# Antibody Fv design against a Staphylococcus phosphoribosylglycinamide synthetase C domain-containing protein

Target sequence: DDVVVGVMLASKGYPGSYAKGTKVAGFELNDTYFVSGLRKEDDAFVTSGGRVILALGKGATIEDAQKVAYNNVEKIKSDNLFYRHDIGNKALNK

Starting Fv, numbered sequentially along each chain: VH: QVQLLESGGGLVQPGRSLRLSCAASGFTLSDYEMHWVRQPPGKGLEWVSGSEGGGGTTVYADSVKGRFTISRDSAKNSLHLQMNSLRVEDTALYYCAKQGFLFTGGPLLDLGLDIWGQGTMVTVSS VL: AIRMTQSPSSLSASVGDRVTITCRASQSVFNFLNWYQQKPGKAPNLLIYALVNLQSGVPSRFSGSGSGTDFTLTISSLQPEDFATYYCQQSLDDRRTFGGGTKVEIK

Structure prediction before any mutation:
Amino acid sequence: DDVVVGVMLASKGYPGSYAKGTKVAGFELNDTYFVSGLRKEDDAFVTSGGRVILALGKGATIEDAQKVAYNNVEKIKSDNLFYRHDIGNKALNK
Amino acid sequence: QVQLLESGGGLVQPGRSLRLSCAASGFTLSDYEMHWVRQPPGKGLEWVSGSEGGGGTTVYADSVKGRFTISRDSAKNSLHLQMNSLRVEDTALYYCAKQGFLFTGGPLLDLGLDIWGQGTMVTVSS
Amino acid sequence: AIRMTQSPSSLSASVGDRVTITCRASQSVFNFLNWYQQKPGKAPNLLIYALVNLQSGVPSRFSGSGSGTDFTLTISSLQPEDFATYYCQQSLDDRRTFGGGTKVEIK
């Protein structure tokens, strides 16, 4: 409740060249997802940018929030997105 | 050794144009988002423009949109800022900066601006 | 564009003091909040990225905290080399806006 971690899903190839117009599903428009580079096309969502959708996780600690965010990432259905598995880690120092 | 070096600044009259260059060494520009950030003398940092590595999306601050154009030269591994219709309020030290990068086990996708140049001074005065 | 408001604009402190700088965003930026340090005549240096992560080489006396719209940079025990201007910056939106800066001066 006190901490929110966001995991950004991006089009494969970002920030270089990447495809647009690929389908993204498995999420609901609610407080768990923040839409960025998506547009609605007919009854589906398709990518319109490099940074596509942010999956949010809330928890008492960064670690708890991170787990929830990754669980919400796993609900997203798309063949053309990627994300970082180490969001919130101190990986740079070691 | 990762390095950014800006050039092309100078003294110009209002309404004139300048083209800034930013030479990158130690990394391939097309793999990274790149940004221009300016700092008027004695004032704070102001984000100006950004560009995706593959030449896709470019974005601009409202204060420069329509007048400034960010671009890249992949052959020279350089970033550029074409500044047209310059105004006195464009007077600033202009920095080139690299957005933090994705490595396996590395930082988040949109990590701050981790490498900066020394800046090139643009003075717009009658 | 997302506006970033920093406070205070300046502060005076002694070596060894705990220093707290705040930053407020006009809308939630979640954990997409960075901090920079700038010494006179030098380019800014990235200090903290993604809310809480120290950039390589940054001393552990620096820490970031906050949530949603309200963020804090803390220096637990101010050192002589920490007298500088500090900027927050949001990176959620493509327009990477900065706060107005906080100058930390010798008391």
């Amino acid at each position: 409740d006190d901490v929110v971690v966001g995991v950004m899903l991006a089009s494969k190839g970002y920030p270089g060249s990447y495809a647009k117009g690929t389908k993204v599903a498995g999420f609901e428009l609610n407080d768990t997802y923040f839409v960025s580079g998506l547009r609605k096309e007919d009854d589906a969502f398709v990518t319109s940018g490099g940074r596509v959708i942010l999956a949010l996780g809330k928890g008492a600690t960064i670690e708890d929030a991170q787990k929830v965010a990754y669980n919400n990432v796993e609900k997203i259905k798309s063949d053309n997105l990627f994300y970082r598995h180490d969001i919130g880690n101190k990986a740079l120092n070691k | 050794q990762v390095q950014l070096l800006e050039s092309g600044g100078g003294l110009v009259q209002p309404g004139r144009s300048l083209r800034l260059s930013c030479a990158a060494s130690g990394f391939t520009l097309s793999d990274y988002e790149m940004h221009w950030v300016r700092q008027p003398p004695g004032k704070g940092l102001e984000w100006v423009s950004g560009s995706e590595g593959g030449g896709g999306t470019t974005v601009y601050a409202d204060s420069v949109k329509g007048r400034f154009t960010i671009s890249r030269d992949s052959a020279k591994n350089s970033l550029h800022l074409q500044m047209n219709s310059l105004r006195v309020e464009d007077t600033a030290l202009y920095y080139c900066a690299k957005q933090g990068f994705l490595f396996t086990g590395g930082p988040l996708l949109d990590l701050g601006l981790d490498i900066w140049g020394q800046g090139t001074m643009v003075t717009v005065s009658s | 564009a997302i506006r970033m408001t920093q406070s205070p604009s300046s502060l005076s402190a002694s070596v060894g003091d705990r220093v707290t700088i705040t930053c407020r965003a006009s809308q939630s930026v979640f954990n997409f909040l960075n901090w920079y340090q700038q010494k006179p005549g030098k380019a800014p240096n990235l200090l903290i990225y993604a809310l809480v992560n120290l950039q390589s080489g940054v001393p552990s006396r620096f820490s970031g905290s906050g949530s949603g719209t309200d963020f804090t940079l803390t220096i637990s025990s101010l050192q002589p080399e920490d007298f500088a201007t500090y900027y927050c910056q949001q990176s959620l939106d493509d327009r990477r806006t900065f706060g107005g800066g906080t100058k930390v001066e010798i008391k």

Every structure here was predicted, and every outcome was inferred from those models rather than measured.

## CDR-H3 and the light-chain contacts

Heavy-chain p.Gly106Leu was predicted to be severely damaging. The glycine in CDR-H3 had only grazed target Arg84, and with leucine the complex could not be modelled reliably. The loop may have needed glycine's small size or backbone freedom.

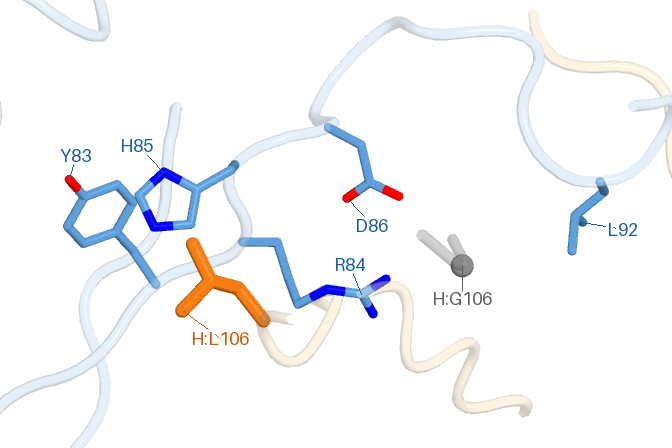
Heavy-chain p.Gly106Leu near target Tyr83, Arg84 and Asp86, with the old side chain gray, the new one orange and target residues blue. Only one of the repeated predictions is pictured each time, with dashes for its possible hydrogen bonds; a bond that most other predictions lack is treated as absent in the text.

Light-chain p.Leu92Met was also predicted to be highly damaging. This CDR-L3 leucine had rested against target Phe34 while its backbone hydrogen-bonded to target Arg51. Methionine left the placement uncertain, suggesting that hydrophobicity alone was insufficient and that a compact, branched shape mattered.

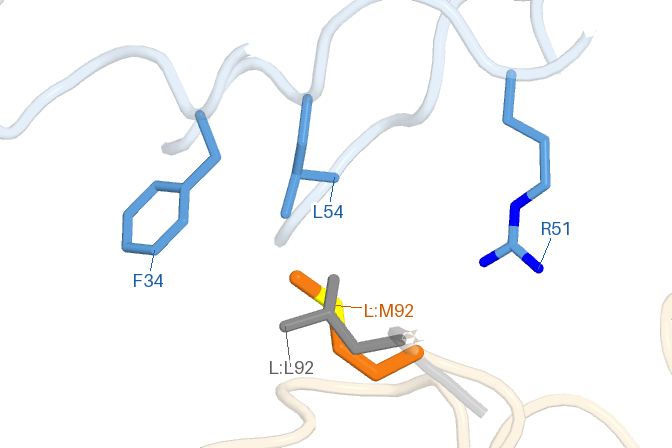
Light-chain p.Leu92Met beside target Phe34, Arg51 and Leu54.

For heavy-chain p.Phe101Leu, the prediction was plainly damaging. Phenylalanine had made no consistent contact, whereas leucine reached target Pro15. The contacts did not explain the loss, and the starting design remained the incumbent.

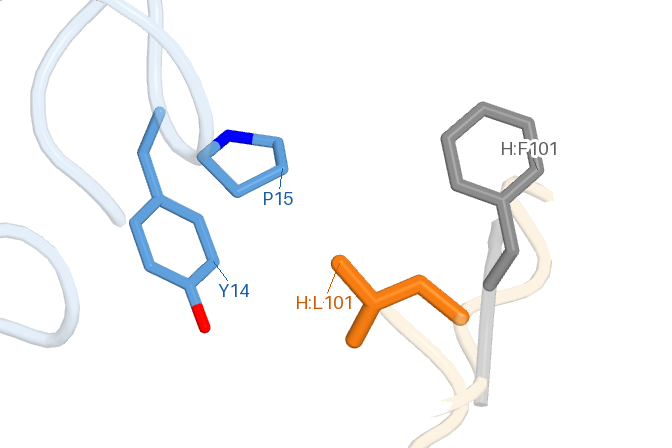
Heavy-chain p.Phe101Leu beside target Tyr14 and Pro15.

## CDR-H2 and the light-chain loops

Together, heavy-chain p.Gly53Val, heavy-chain p.Pro107Asn and light-chain p.Arg96His were predicted to be very damaging. Gly53 had shared a backbone hydrogen bond with target Pro15, Pro107 had lain against target Leu92, and Arg96 had sat near the like charge of target Arg51. No dependable binding arrangement emerged, so any benefit from easing that repulsion was hidden and no single edit could be blamed.

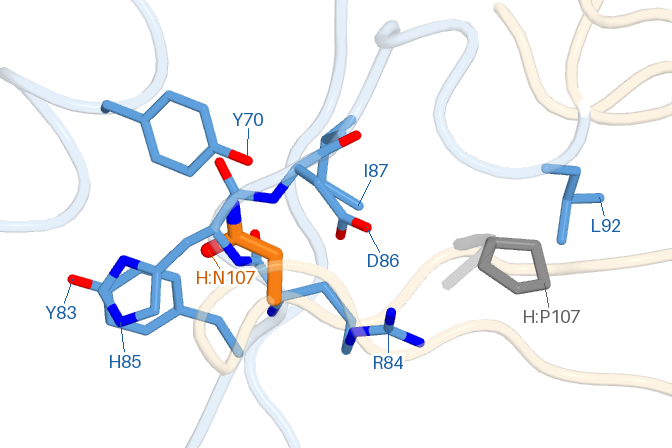
Heavy-chain p.Pro107Asn near target Tyr70, Tyr83, Ile87 and Leu92.

Pairing heavy-chain p.Glu52Asp with light-chain p.Phe30Leu was predicted to be severely damaging. Glu52 had contacted target Tyr14 and Tyr18, hydrogen-bonding to the latter, while Phe30 had covered target Phe34, Leu54 and Leu56. The variant gave no trustworthy model of the complex. Both edits kept the general chemistry but shortened the side chain, so lost reach at either site was a plausible cause.

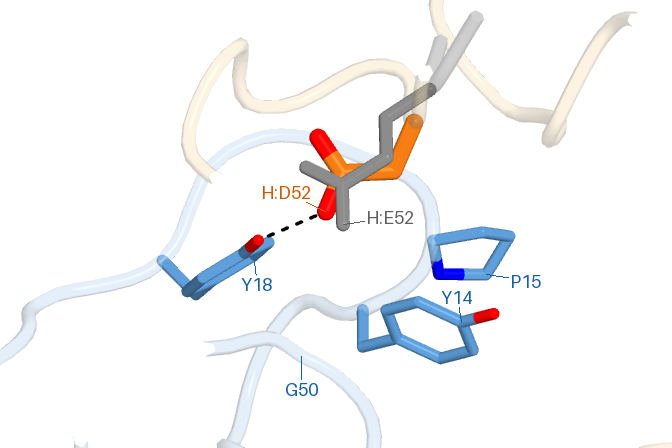
Heavy-chain p.Glu52Asp near target Tyr14, Pro15 and Tyr18.

Light-chain p.Leu92Trp was predicted to be strongly damaging. Tryptophan kept leucine's contacts with target Phe34 and Arg51 and added target Met8 and Leu54. However, heavy-chain Glu52 lost its packing against target Tyr14, and light-chain Phe30 left target Leu56. The bulky ring may have gained local contact at the expense of the wider fit.

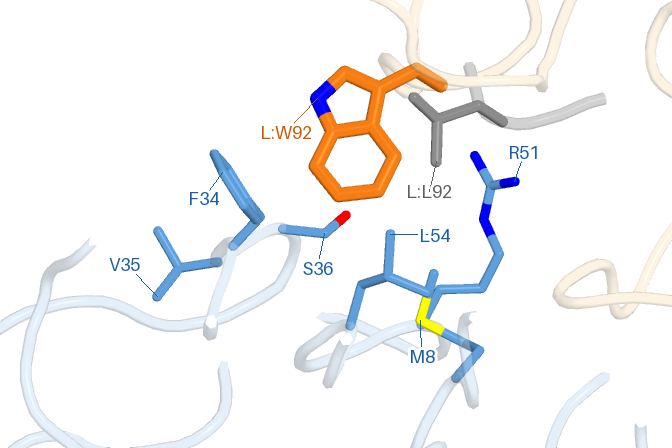
Light-chain p.Leu92Trp among target Met8, Phe34, Arg51 and Leu54.

## CDR-H3 near target Arg84, and CDR-L1 and CDR-L3

Heavy-chain p.Thr104Asp was predicted to be advantageous, and this variant became the incumbent. Threonine had only brushed target Arg84, whereas the aspartate hydrogen-bonded to it through its own backbone. The binder shifted, bringing heavy-chain Leu109 against target Ala10. A negative charge might have suited the nearby arginine, although no salt bridge appeared at this stage.

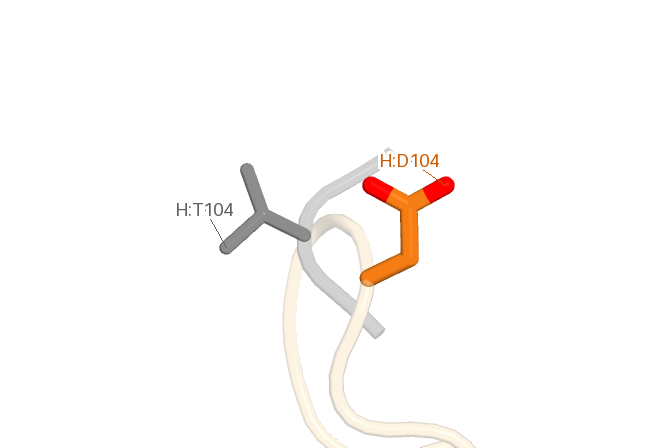
Heavy-chain p.Thr104Asp, with no target residue close enough to be drawn.

The light-chain pair p.Asn31Asp and p.Leu92Arg was predicted to be highly damaging. Asn31 in CDR-L1 had lightly touched target Gly6 and Ile87, and aspartate retained only the Gly6 contact. Arg92 kept the backbone bond to target Arg51 but gave up packing against target Phe34. Lost hydrophobic contact and another positive charge near Arg51 were plausible causes, though the edits were not separated.

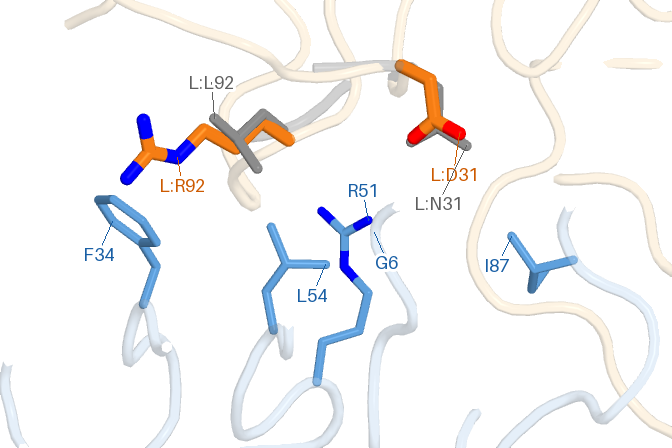
Light-chain p.Leu92Arg and p.Asn31Asp with target Gly6, Phe34, Arg51 and Ile87.

Heavy-chain p.Phe103Leu, p.Gly105Asn and p.Pro107Val were jointly predicted to be advantageous, and all were carried forward. Position 103 moved from glancing contact with target Arg84 to similarly light contact around target Ala10 and Tyr14. Gly105 had skimmed target Arg84 to Asp86, whereas asparagine packed against target Phe82 and Tyr83 and hydrogen-bonded to Tyr83 through both backbone and side chain. Position 107 exchanged target Phe82 and Tyr83 for Val7 and Tyr70.

As the binder shifted, heavy-chain Gly106 traded its bond to target Arg84 for backbone bonds with target Ala10 and Leu81, and heavy-chain Gly54 bonded to target Pro15. Heavy-chain Leu108 and Leu109 left target Arg84 and Met8, respectively. The gain probably reflected a reseated loop, with no one edit demonstrably responsible.

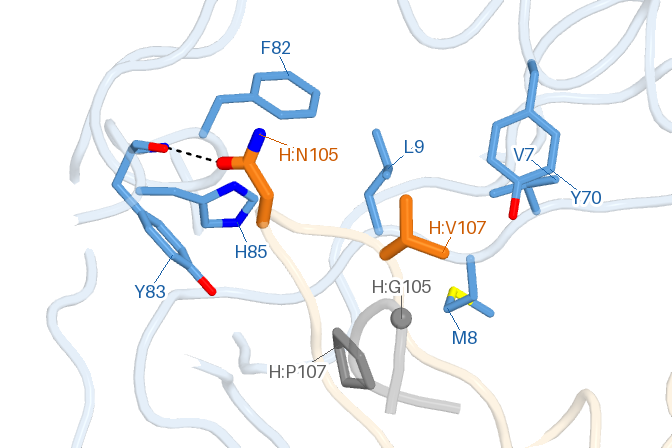
Heavy-chain p.Gly105Asn and p.Pro107Val with target Val7, Tyr70, Phe82 and Tyr83.

## The target's Tyr14–Pro15 loop

Combining heavy-chain p.Glu33Tyr and p.Gln99His was predicted to be advantageous, giving a new incumbent. In CDR-H1, glutamate's hydrogen bond to target Tyr14 gave way to tyrosine packing against target Pro15. Neither residue at position 99 made a persistent contact. Heavy-chain Phe101 gained target Tyr14, while heavy-chain Gly54 lost its bond to Pro15. Aromatic rings often pack well against proline, which offered a possible explanation, but His99 could have contributed indirectly.

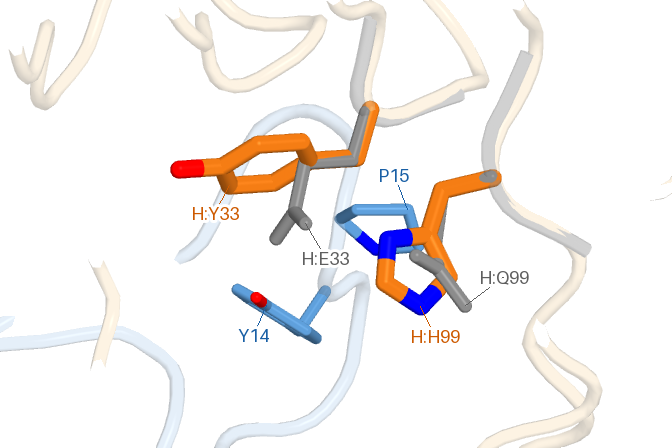
Heavy-chain p.Glu33Tyr and p.Gln99His with target Tyr14 and Pro15.

## The light chain near target Arg51 and Leu54

Light-chain p.Leu92Ile was predicted to be tolerated, with no clear change, and was not adopted. By now leucine's only steady contact was its backbone bond to target Arg51, which isoleucine preserved. Heavy-chain Asn105 gained target Ile87, while heavy-chain Leu109 lost target Leu92. The result fitted a preference for compact, branched side chains, although methionine, tryptophan and arginine had been tried in earlier backgrounds where this position packed against target Phe34.

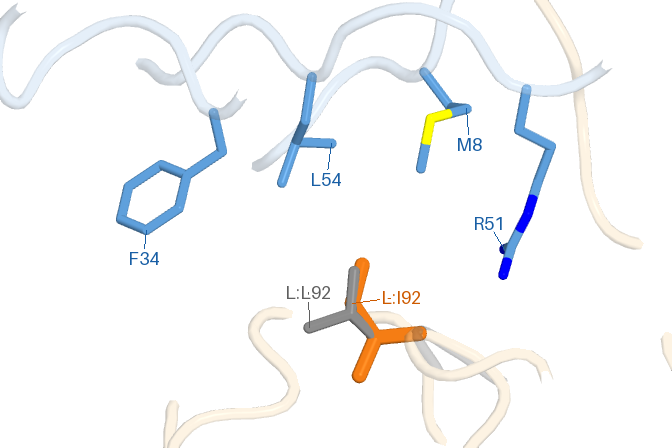
Light-chain p.Leu92Ile near target Met8, Phe34, Arg51 and Leu54.

Light-chain p.Phe32Leu was likewise predicted to be tolerated, leaving the incumbent in place. Phenylalanine had spanned target Gly6, Met8 and Leu54, while leucine reached only Leu54. New contacts from light-chain Phe30 to target Phe34 and from light-chain Ser67 to target Val3 may have compensated.

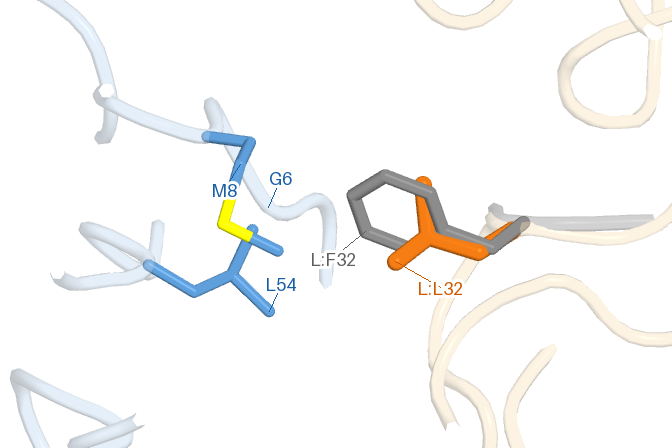
Light-chain p.Phe32Leu beside target Gly6, Met8 and Leu54.

## The CDR-H3 tip and CDR-H2

Restoring starting residues through heavy-chain p.Leu103Phe, p.Asp104Thr and p.Asn105Gly was predicted to be plainly damaging. Phenylalanine kept leucine's contact with target Lys12 and added target Ala10 and Ser11. Threonine, however, lost the salt bridge that Asp104 had by then formed with target Arg84. Glycine replaced Asn105's hydrogen bonds and packing at target Tyr83 and Arg84 with faint contacts. The lost polar interactions probably outweighed the added packing.

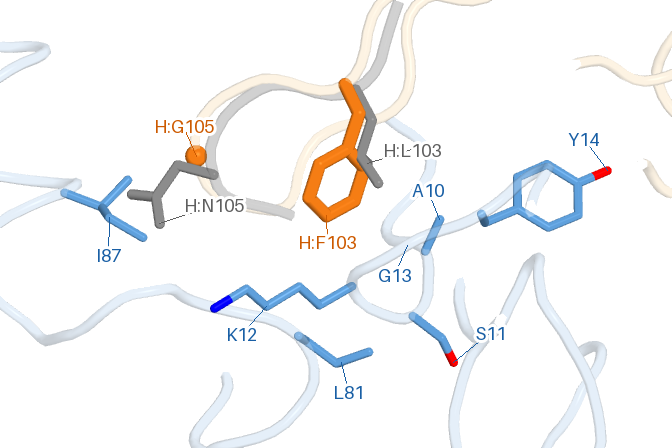
Heavy-chain p.Leu103Phe and p.Asn105Gly near target Ala10, Ser11, Lys12, Leu81 and Ile87.

Heavy-chain p.Gly54Leu was predicted to be tolerated but brought no clear gain, so it was not kept. Glycine had skimmed target Pro15, Gly16 and Ser17, and leucine packed against the latter pair, while heavy-chain Leu109 lost target Leu92. There seemed to be room here, but little hydrophobic surface to bury.

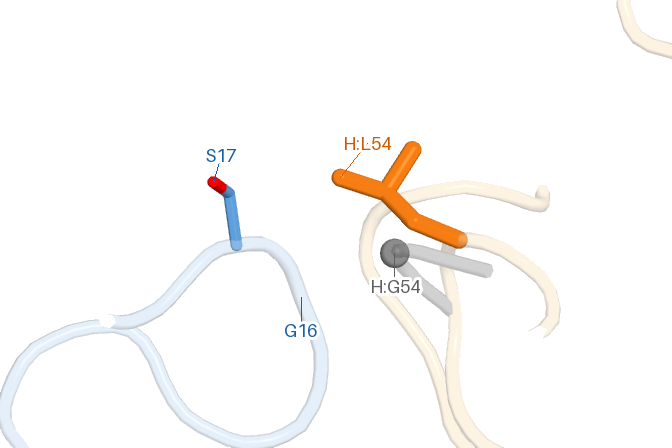
Heavy-chain p.Gly54Leu beside target Gly16 and Ser17.

Heavy-chain p.Leu103Phe with p.Asn105Gly, this time retaining Asp104, was still predicted to be plainly damaging. Position 103 exchanged target Lys12 for Ala10 and Tyr14, and glycine again forfeited the hydrogen bonds to target Tyr83 and Arg84. Light-chain Ser67 gained target Val3, but Asp104 lost its salt bridge despite being unedited. This suggested that Leu103, Asn105 or both helped position the aspartate.

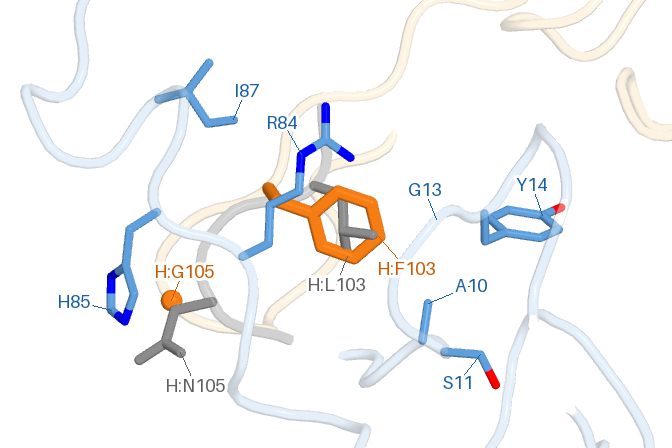
Heavy-chain p.Leu103Phe and p.Asn105Gly near target Ala10, Tyr14, Arg84 and Ile87.

## CDR-H3 along target Met8 to Ala10

The heavy-chain pair p.Asn105Trp and p.Gly106Trp was predicted to be severely damaging. Asn105 had bonded to target Tyr83 and Arg84, and Gly106 to the backbones of target Ala10 and Leu81. With tryptophans, the binder could not be placed with any certainty. Crowding was a likely cause, consistent with the earlier leucine at 106, though the effect of Trp105 alone remained unknown.

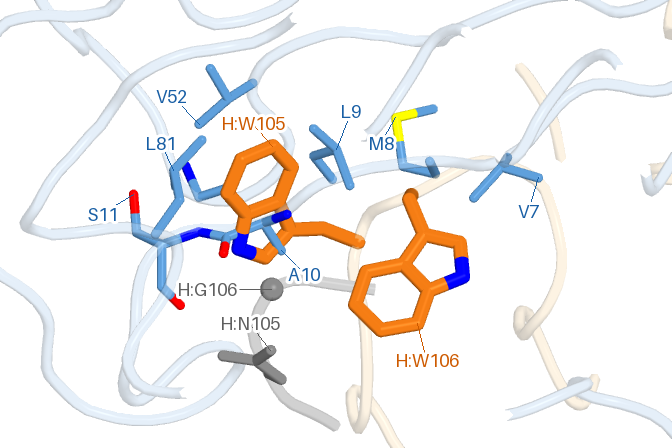
Heavy-chain p.Asn105Trp and p.Gly106Trp near target Val7, Met8, Ala10 and Leu81.

Heavy-chain p.Leu108Pro was predicted to be highly damaging. Leucine had shared a backbone hydrogen bond with target Met8 and packed against target Met8, Ala10, Tyr14 and Arg51, whereas proline contacted only target Phe82. The binder shifted: heavy-chain Tyr33 moved from target Pro15 to Tyr14, and heavy-chain Val107 gained target Tyr83 and Arg84. Heavy-chain Glu52 lost its packing against target Tyr14, and heavy-chain Asn105 lost its side-chain bond to target Tyr83. Proline lacks both a backbone NH and leucine's reach, and either deficit could have unseated the loop.

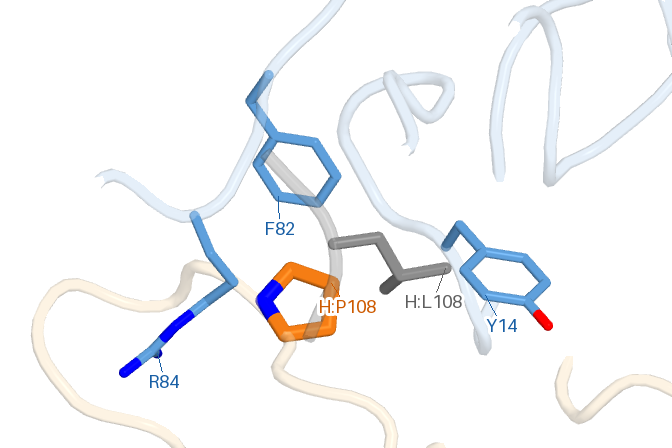
Heavy-chain p.Leu108Pro with target Tyr14, Phe82 and Arg84.

## The interface as a whole

The best design carried heavy-chain p.Glu33Tyr, p.Gln99His, p.Phe103Leu, p.Thr104Asp, p.Gly105Asn and p.Pro107Val, with the light chain unchanged. It was predicted to be a large improvement on the start, and its interface was modelled with confidence.

Its sequence: VH: QVQLLESGGGLVQPGRSLRLSCAASGFTLSDYYMHWVRQPPGKGLEWVSGSEGGGGTTVYADSVKGRFTISRDSAKNSLHLQMNSLRVEDTALYYCAKHGFLLDNGVLLDLGLDIWGQGTMVTVSS VL: AIRMTQSPSSLSASVGDRVTITCRASQSVFNFLNWYQQKPGKAPNLLIYALVNLQSGVPSRFSGSGSGTDFTLTISSLQPEDFATYYCQQSLDDRRTFGGGTKVEIK

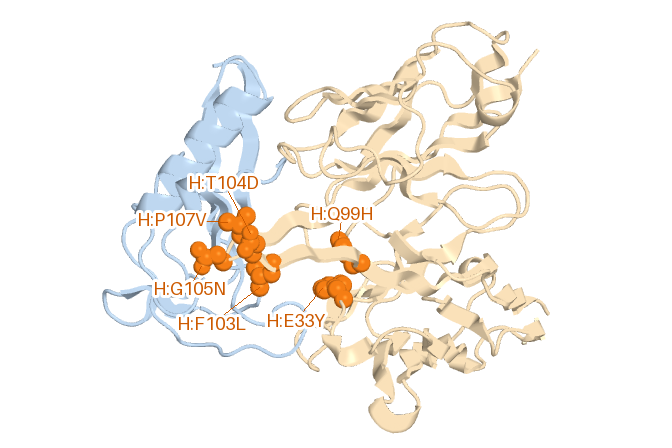
The whole final complex, with the target pale blue, the binder pale orange and side chains that differ from the start as orange spheres.

The predictions favored a CDR-H3 that combined backbone pairing with well-placed side chains. In the heavy chain, that meant an acidic residue at 104 facing target Arg84, asparagine at 105 bonding to the target backbone at Tyr83 and Arg84, and glycine at 106 against target Ala10 and Leu81. Aliphatic residues completed the loop: Leu103 against target Lys12, Val107 against target Val7, Tyr70 and Leu92, and Leu108 against target Met8, Ala10 and Tyr14. Around target Tyr14, Pro15 and Tyr18, the favored arrangement used aromatic heavy-chain residues at 33 and 101 alongside Glu52 and Gly53. Several of these preferences rested on combined edits.

In the light chain, the predictions favored keeping Phe30 over target Val4, Leu54 and Leu56, a hydrophobic residue at 32, and leucine or isoleucine at 92. Target Arg51 was held by the backbones of light-chain residues 91 and 92 and by a salt bridge from light-chain Asp94.

The models argued against bulk at heavy-chain 106, proline at heavy-chain 108, and long or oversized residues at light-chain 92. They also discouraged adding contact for its own sake, since local gains did not help when the surrounding hydrogen bonds and packing gave way.